Designing an antibody against a helical site on a Dabb family protein

A protein surface that mixes arginines, acidic groups and histidines with small nonpolar patches poses a chemical problem: a binder must displace water from it and offer suitable partners in return. Here that surface is a mostly helical site on a Dabb family protein from Actinomycetospora, and the binder is an antibody Fv. All structures and outcomes below come from a structural model, so they are likely but have not been verified by experiment.

Target sequence: MSVTHVVTFTWVEGTTPETVENIRARLQGWIDRGEGLDGLTAWHGGSDLGLAAGNAAFGVSATCVDRAAYVRYRDHPEHRAIISEHIAPHIATRSAVQFEHAS

Starting design: VH: DVQLQESGPSLVKPSQTLSLTCSVTGDKVTKYSYSWIRKFPGNRLEYMGYVDDVGITYYNPSLKSRISITRDTSKNQYYLDLNSVTTEDTATYYCANFPGEYWGQGTLVTVSA VL: DIVLTQSPATLSVTPGNSVSLSCRASQSVEDLLHWYQQKSHESPRLLIKFASTLESGIPSRFSGSGSGTDFTLSINSVETEDFGMYFCQQSFSFPKTFGGGTKLEIK

Predicted complex (target, then binder):
Amino acid sequence: MSVTHVVTFTWVEGTTPETVENIRARLQGWIDRGEGLDGLTAWHGGSDLGLAAGNAAFGVSATCVDRAAYVRYRDHPEHRAIISEHIAPHIATRSAVQFEHAS
Amino acid sequence: DVQLQESGPSLVKPSQTLSLTCSVTGDKVTKYSYSWIRKFPGNRLEYMGYVDDVGITYYNPSLKSRISITRDTSKNQYYLDLNSVTTEDTATYYCANFPGEYWGQGTLVTVSA
Amino acid sequence: DIVLTQSPATLSVTPGNSVSLSCRASQSVEDLLHWYQQKSHESPRLLIKFASTLESGIPSRFSGSGSGTDFTLSINSVETEDFGMYFCQQSFSFPKTFGGGTKLEIK
């Protein structure tokens, strides 16, 4: 059973679009290098499009072949560093889910 | 080997600005996030703020607009300015990297009339 | 701010015995929790990063465990050089915060 992780964020007041693009680019660069991410089959991240009221500001979706691959993604050293140093200061709220599904 | 060393005054008067320098050797000041952390009398540690690898700064809201962290990549140094100090700012000040493999020796700053 | 509560505040131990130090977070910090030792007149020294990863050069008698809100630093067979302060620190939420510390002292 594949596992998909979805997380959404809202940003603290004063967070600029340039800051958000820096966060997106750091995450994408990490994913593009791909080292230590065996079993990650899809990754997408970006700012909300504003197509509905009440949306969060930013989302990330990661699909893994199994729970072990999700744990490698979650616990990846570069992931933890990006969260600690670049994302955490800007988060107002965070909501996340992981769910199983067929490949 | 990366080494960090704090320098600056050991005594500052109330209402003045406390200014400290952290000198980094053995690697670039742009390699890690670099922090200022202080230890108050009574062993309480406070994370004051940091500058990341591209030069963006992050400050503990408890320090509000009193704190400024800057960096000079050509000197391989980063700096702390803390404005309008009071006796409650008396502490040992450390510079450190993230996640904390390297710390300076610490410098005691006393704020006293 | 995330409050980290360390217990006990002081722990007296005879060298050779084993101890466990507790750090409890006011909300989940996942595994972004780090442990430091600070001996008298020295700088803090990183022991454990990301809850359970032993820092290079740290003796194997130190280990860390836990995730979410409850974390433990264990020291097997305490040595005289281990006496001092121990702090936990989280980097999951901003501002980063430290616990109040546990003093490990000779019994």

Numbering runs sequentially along each chain. Antibody residues are marked heavy-chain or light-chain, and all others belong to the target. Each variant is made from, and compared with, the baseline, meaning the best design so far.

What does light-chain L32K, in CDR-L1, do to the starting design?

Prediction: It is very harmful. The leucine rests against R80 and I83, whereas with lysine the model finds no reliable way to dock the antibody. A positive charge beside R80 probably brings repulsion to a spot that suits nonpolar contact. The leucine stays.

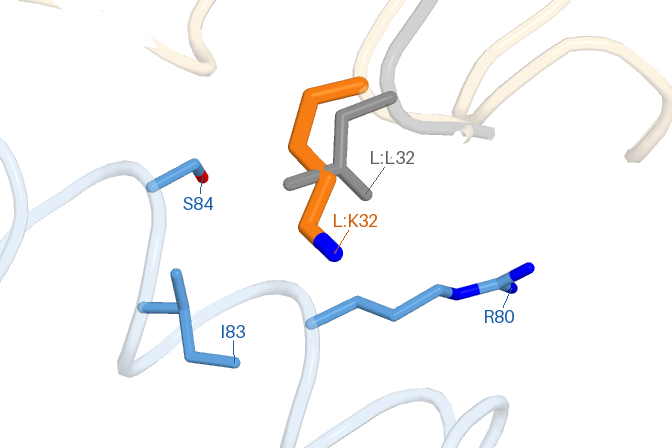
Light-chain L32K beside R80, I83 and S84, with the old side chain gray, the new one orange and target residues blue. In every panel, a dashed line is a polar contact in that particular model; the text goes by what most predictions agree on, which may be fewer bonds.

How does light-chain F50P, in CDR-L2, fare?

Prediction: This substitution does great harm. The phenylalanine lies against R80, and the proline variant has no dependable placement. An aromatic face is a good partner for arginine; proline removes it and may also distort the loop. The baseline is unchanged.

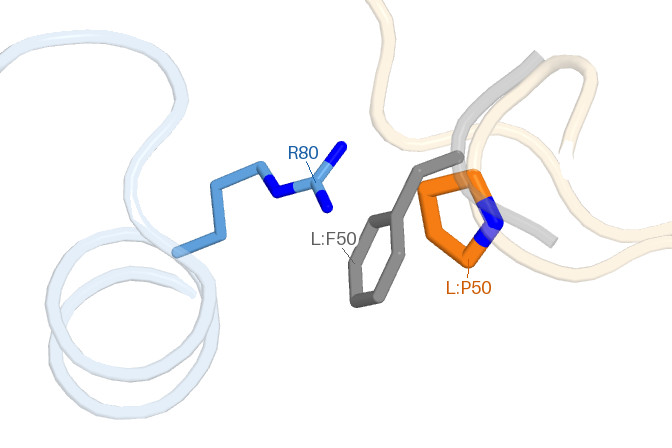
Light-chain F50P beside R80.

What follows from light-chain L32R?

Prediction: Arginine is also highly harmful. The leucine's contacts with R80 and I83 give way to an uncertain complex. Two different cations now point to the same inference, that positive charge is unwelcome so near R80. The leucine is retained.

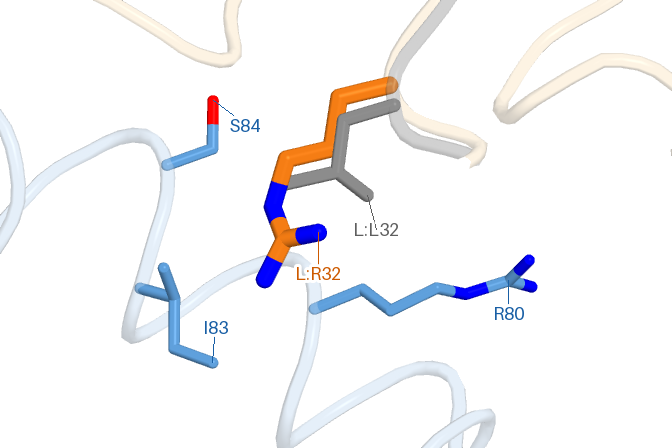
Light-chain L32R beside R80, I83 and S84.

What is the effect of heavy-chain V54Q, in CDR-H2?

Prediction: It is helpful. Valine only grazes R26, while the longer, polar glutamine lies along it and hydrogen-bonds to both N22 and R26. These contacts may contribute, but this comparison cannot separate them from the effect of removing a β-branched, nonpolar residue from the loop. The variant becomes the baseline.

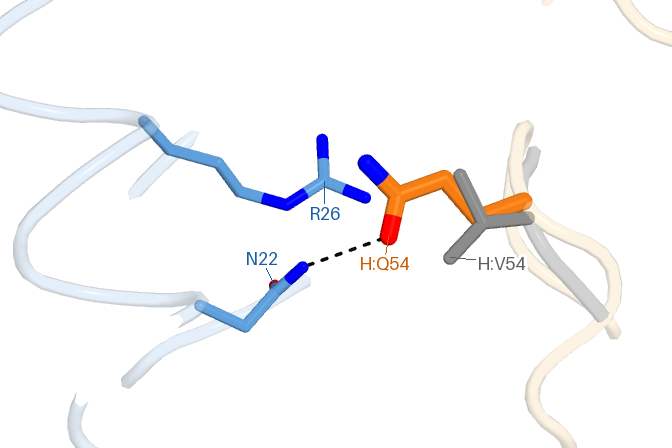
Heavy-chain V54Q beside N22 and R26.

How does the design respond to heavy-chain F98H, in CDR-H3?

Prediction: The change is very harmful. Phenylalanine spans A81, S84 and E85, but histidine keeps only E85. Heavy-chain S33 also stops packing against E85, light-chain L32 leaves I83, and light-chain S91 loses its backbone hydrogen bond to S84. The smaller, more polar ring probably covers this stretch of helix too poorly. It is not kept.

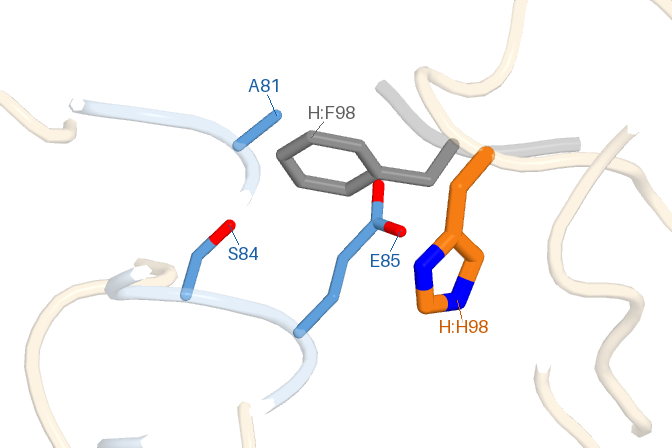
Heavy-chain F98H beside A81, S84 and E85.

What happens with heavy-chain D52S, in CDR-H2?

Prediction: Harm results. The aspartate forms a salt bridge with R26 and both hydrogen-bonds to and packs against H86, which serine merely brushes. Heavy-chain Q54 loses its packing on R26, and light-chain F92 loses its packing on R94. New contacts from heavy-chain Y58 to H90 and light-chain L32 to S84 evidently do not compensate. A carboxylate seems suited to this place between arginine and histidine, and it stays.

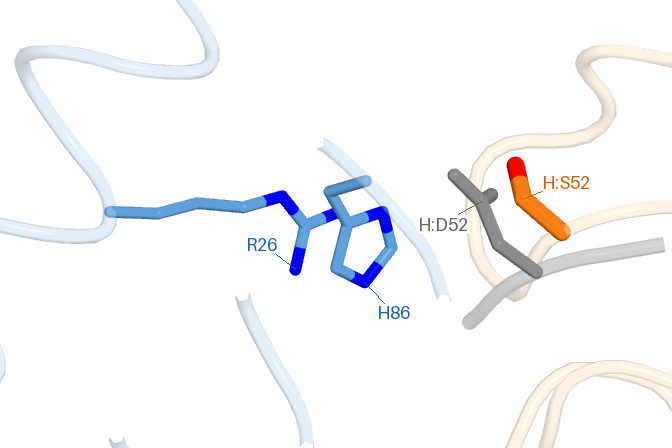
Heavy-chain D52S beside R26 and H86.

And heavy-chain D53Q, one position along?

Prediction: This is harmful too. A salt bridge with R26 is exchanged for a hydrogen bond to H86. Heavy-chain D52 also loses its bridge to R26, and heavy-chain Q54 loses its bond to N22 and its packing on R26. The charge at this position may help hold the whole loop against the arginine. The baseline stands.

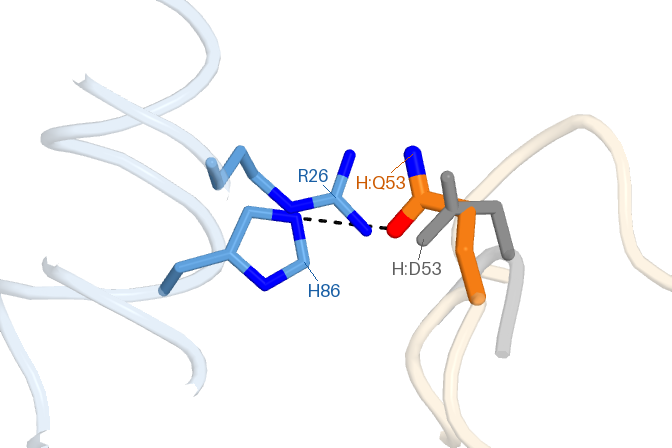
Heavy-chain D53Q beside R26 and H86.

Where does light-chain S91V, in CDR-L3, leave the design?

Prediction: Valine proves harmful. Serine hydrogen-bonds to S84 through both side chain and backbone, whereas valine only presses against it. The contact of light-chain L32 with I83 disappears, as does the salt bridge from light-chain K96 to E85. The branched side chain may crowd the helix and disturb these neighbors, so serine remains.

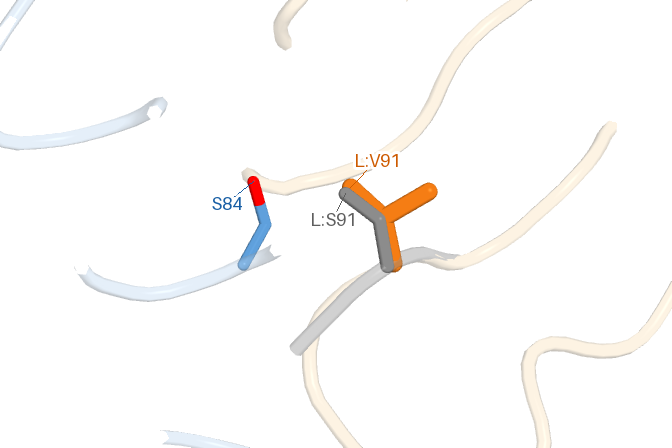
Light-chain S91V beside S84.

What comes of light-chain K96E, in the same loop?

Prediction: The charge reversal is severely harmful. Lysine pairs with E85, and with glutamate in its place the model cannot settle on a bound arrangement. Turning an attraction into a repulsion is the likely cause. The lysine is kept.

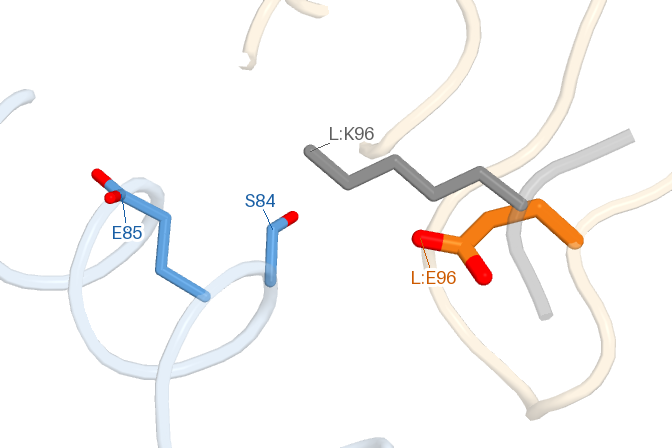
Light-chain K96E beside S84 and E85.

How does heavy-chain S33D, in CDR-H1, compare with the baseline?

Prediction: It is harmful. Serine touches E85 and hydrogen-bonds to it. Aspartate still touches it, but loses the bond and brings two negative charges together. E85 appears to prefer a hydrogen-bond donor here, and the baseline keeps its serine.

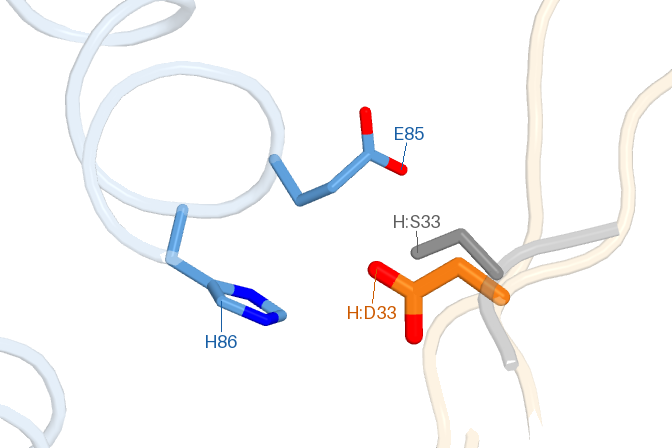
Heavy-chain S33D beside E85 and H86.

What does heavy-chain Y58W, in CDR-H2, bring?

Prediction: The effect is strongly harmful. Tyrosine sits against P89, a common pairing of aromatic ring and proline, while the tryptophan variant yields no trustworthy complex. The larger ring may not fit, though there are no reliable contacts to confirm this. Tyrosine stays.

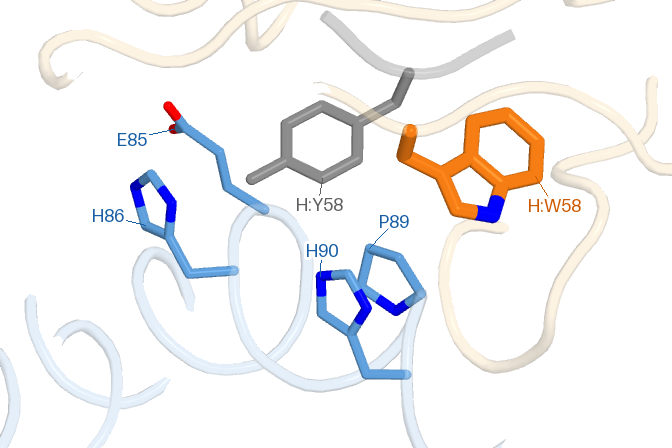
Heavy-chain Y58W beside E85, H86, P89 and H90.

What is the result of heavy-chain Q54G?

Prediction: It is harmless, leaving the design about level with the baseline. Glycine gives up the hydrogen bonds to N22 and R26 and makes only glancing contact with the arginine, and heavy-chain D52 loses its salt bridge to R26. The contacts do not explain why so little changes. The earlier gain at this position may owe more to losing valine than to glutamine's bonds. With no clear advantage for glycine, glutamine is carried forward.

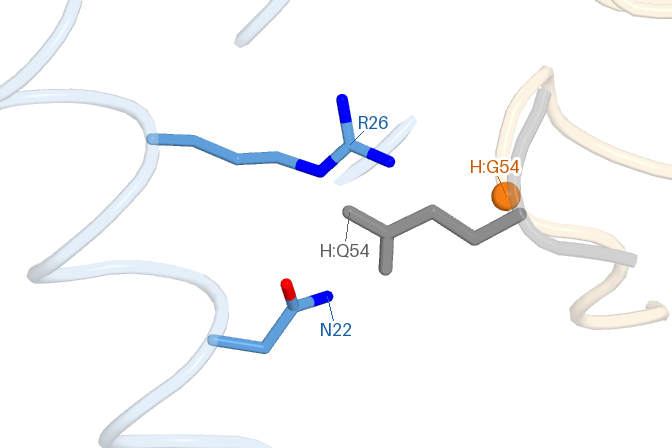
Heavy-chain Q54G beside N22 and R26.

How does heavy-chain F98Y turn out?

Prediction: The added hydroxyl is helpful. Tyrosine keeps the packing against A81 and E85 but not S84. Light-chain L32 no longer packs on I83, and light-chain S91 loses both hydrogen bonds to S84, so the contacts do not account for the gain. Unlike histidine, tyrosine preserves the six-membered ring and the reach to A81, which may be what the position needs. This variant is the new baseline.

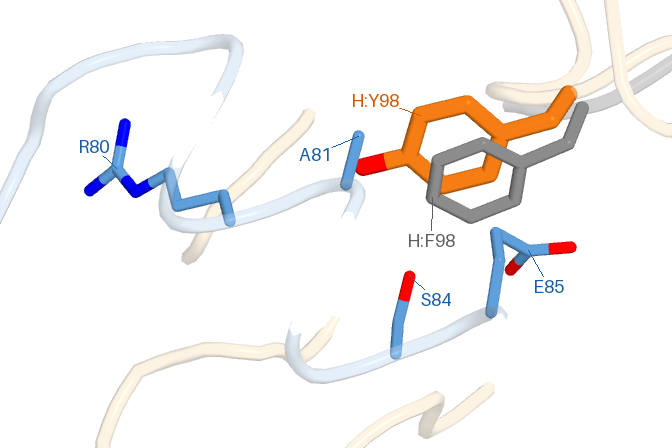
Heavy-chain F98Y beside R80, A81, S84 and E85.

What does light-chain L32Y do in this background?

Prediction: It is very helpful. In this baseline the leucine only skims I83 and S84, while tyrosine packs against both and against R80. Its broad, uncharged ring probably covers the helix without the repulsion suspected for lysine and arginine. The design improves even though light-chain E30 loses its salt bridge with R94, and it becomes the baseline.

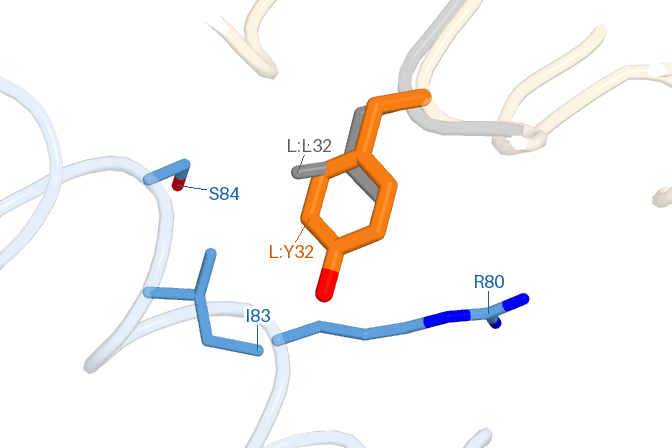
Light-chain L32Y beside R80, I83 and S84.

What is the outcome of heavy-chain Y58K?

Prediction: Lysine does serious harm. The tyrosine's contact with P89 gives way to a complex that the model cannot place with any certainty. A flexible, charged chain is probably a poor substitute for a flat ring, and the tryptophan result suggests that ring size or shape matters too. The tyrosine is retained.

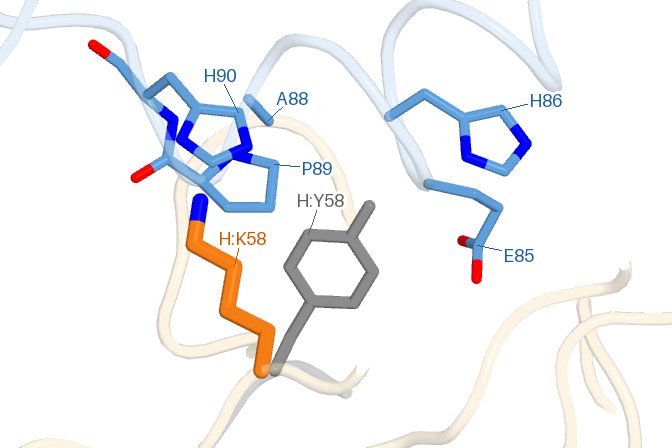
Heavy-chain Y58K, laid onto the earlier design's pose, beside E85, H86, A88, P89 and H90.

The best design overall carries heavy-chain V54Q/F98Y and light-chain L32Y. It is predicted to be far better than the start, with a confidently modelled interface.

Final design: VH: DVQLQESGPSLVKPSQTLSLTCSVTGDKVTKYSYSWIRKFPGNRLEYMGYVDDQGITYYNPSLKSRISITRDTSKNQYYLDLNSVTTEDTATYYCANYPGEYWGQGTLVTVSA VL: DIVLTQSPATLSVTPGNSVSLSCRASQSVEDYLHWYQQKSHESPRLLIKFASTLESGIPSRFSGSGSGTDFTLSINSVETEDFGMYFCQQSFSFPKTFGGGTKLEIK

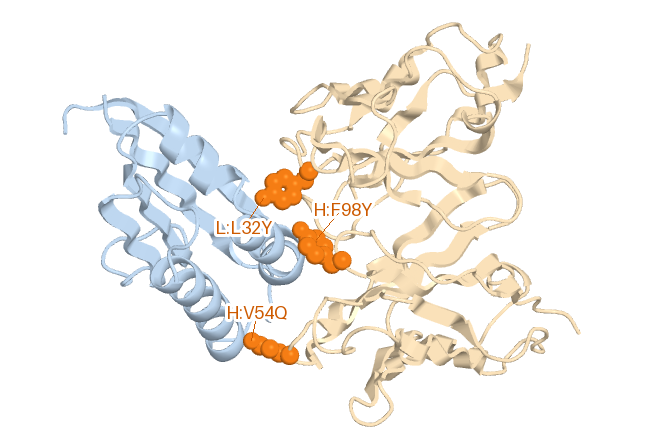
The whole final complex, with the target pale blue, the binder pale orange and side chains that differ from the start as orange spheres.

For this target, the predictions favor aromatic cover over the helical surface. Light-chain Y32 and F50 lie against R80, with the tyrosine extending to I83 and S84. Heavy-chain Y98 covers A81 and E85, while heavy-chain Y58 and light-chain F94 meet P89.

They also favor matched polar partners. E85 takes a positive charge from light-chain K96 and a hydrogen bond from heavy-chain S33, with heavy-chain Y50 bonding to its backbone. R26 takes the carboxylates of heavy-chain D52 and D53, the former also engaging H86. Light-chain position 91 does better with serine than valine, and heavy-chain position 54 accepts glutamine or glycine.

The predictions argue against cations at light-chain position 32, acids facing E85, and neutral replacements for the aspartates beside R26. They also discourage proline at light-chain position 50, histidine at heavy-chain position 98, and either tryptophan or lysine at heavy-chain position 58.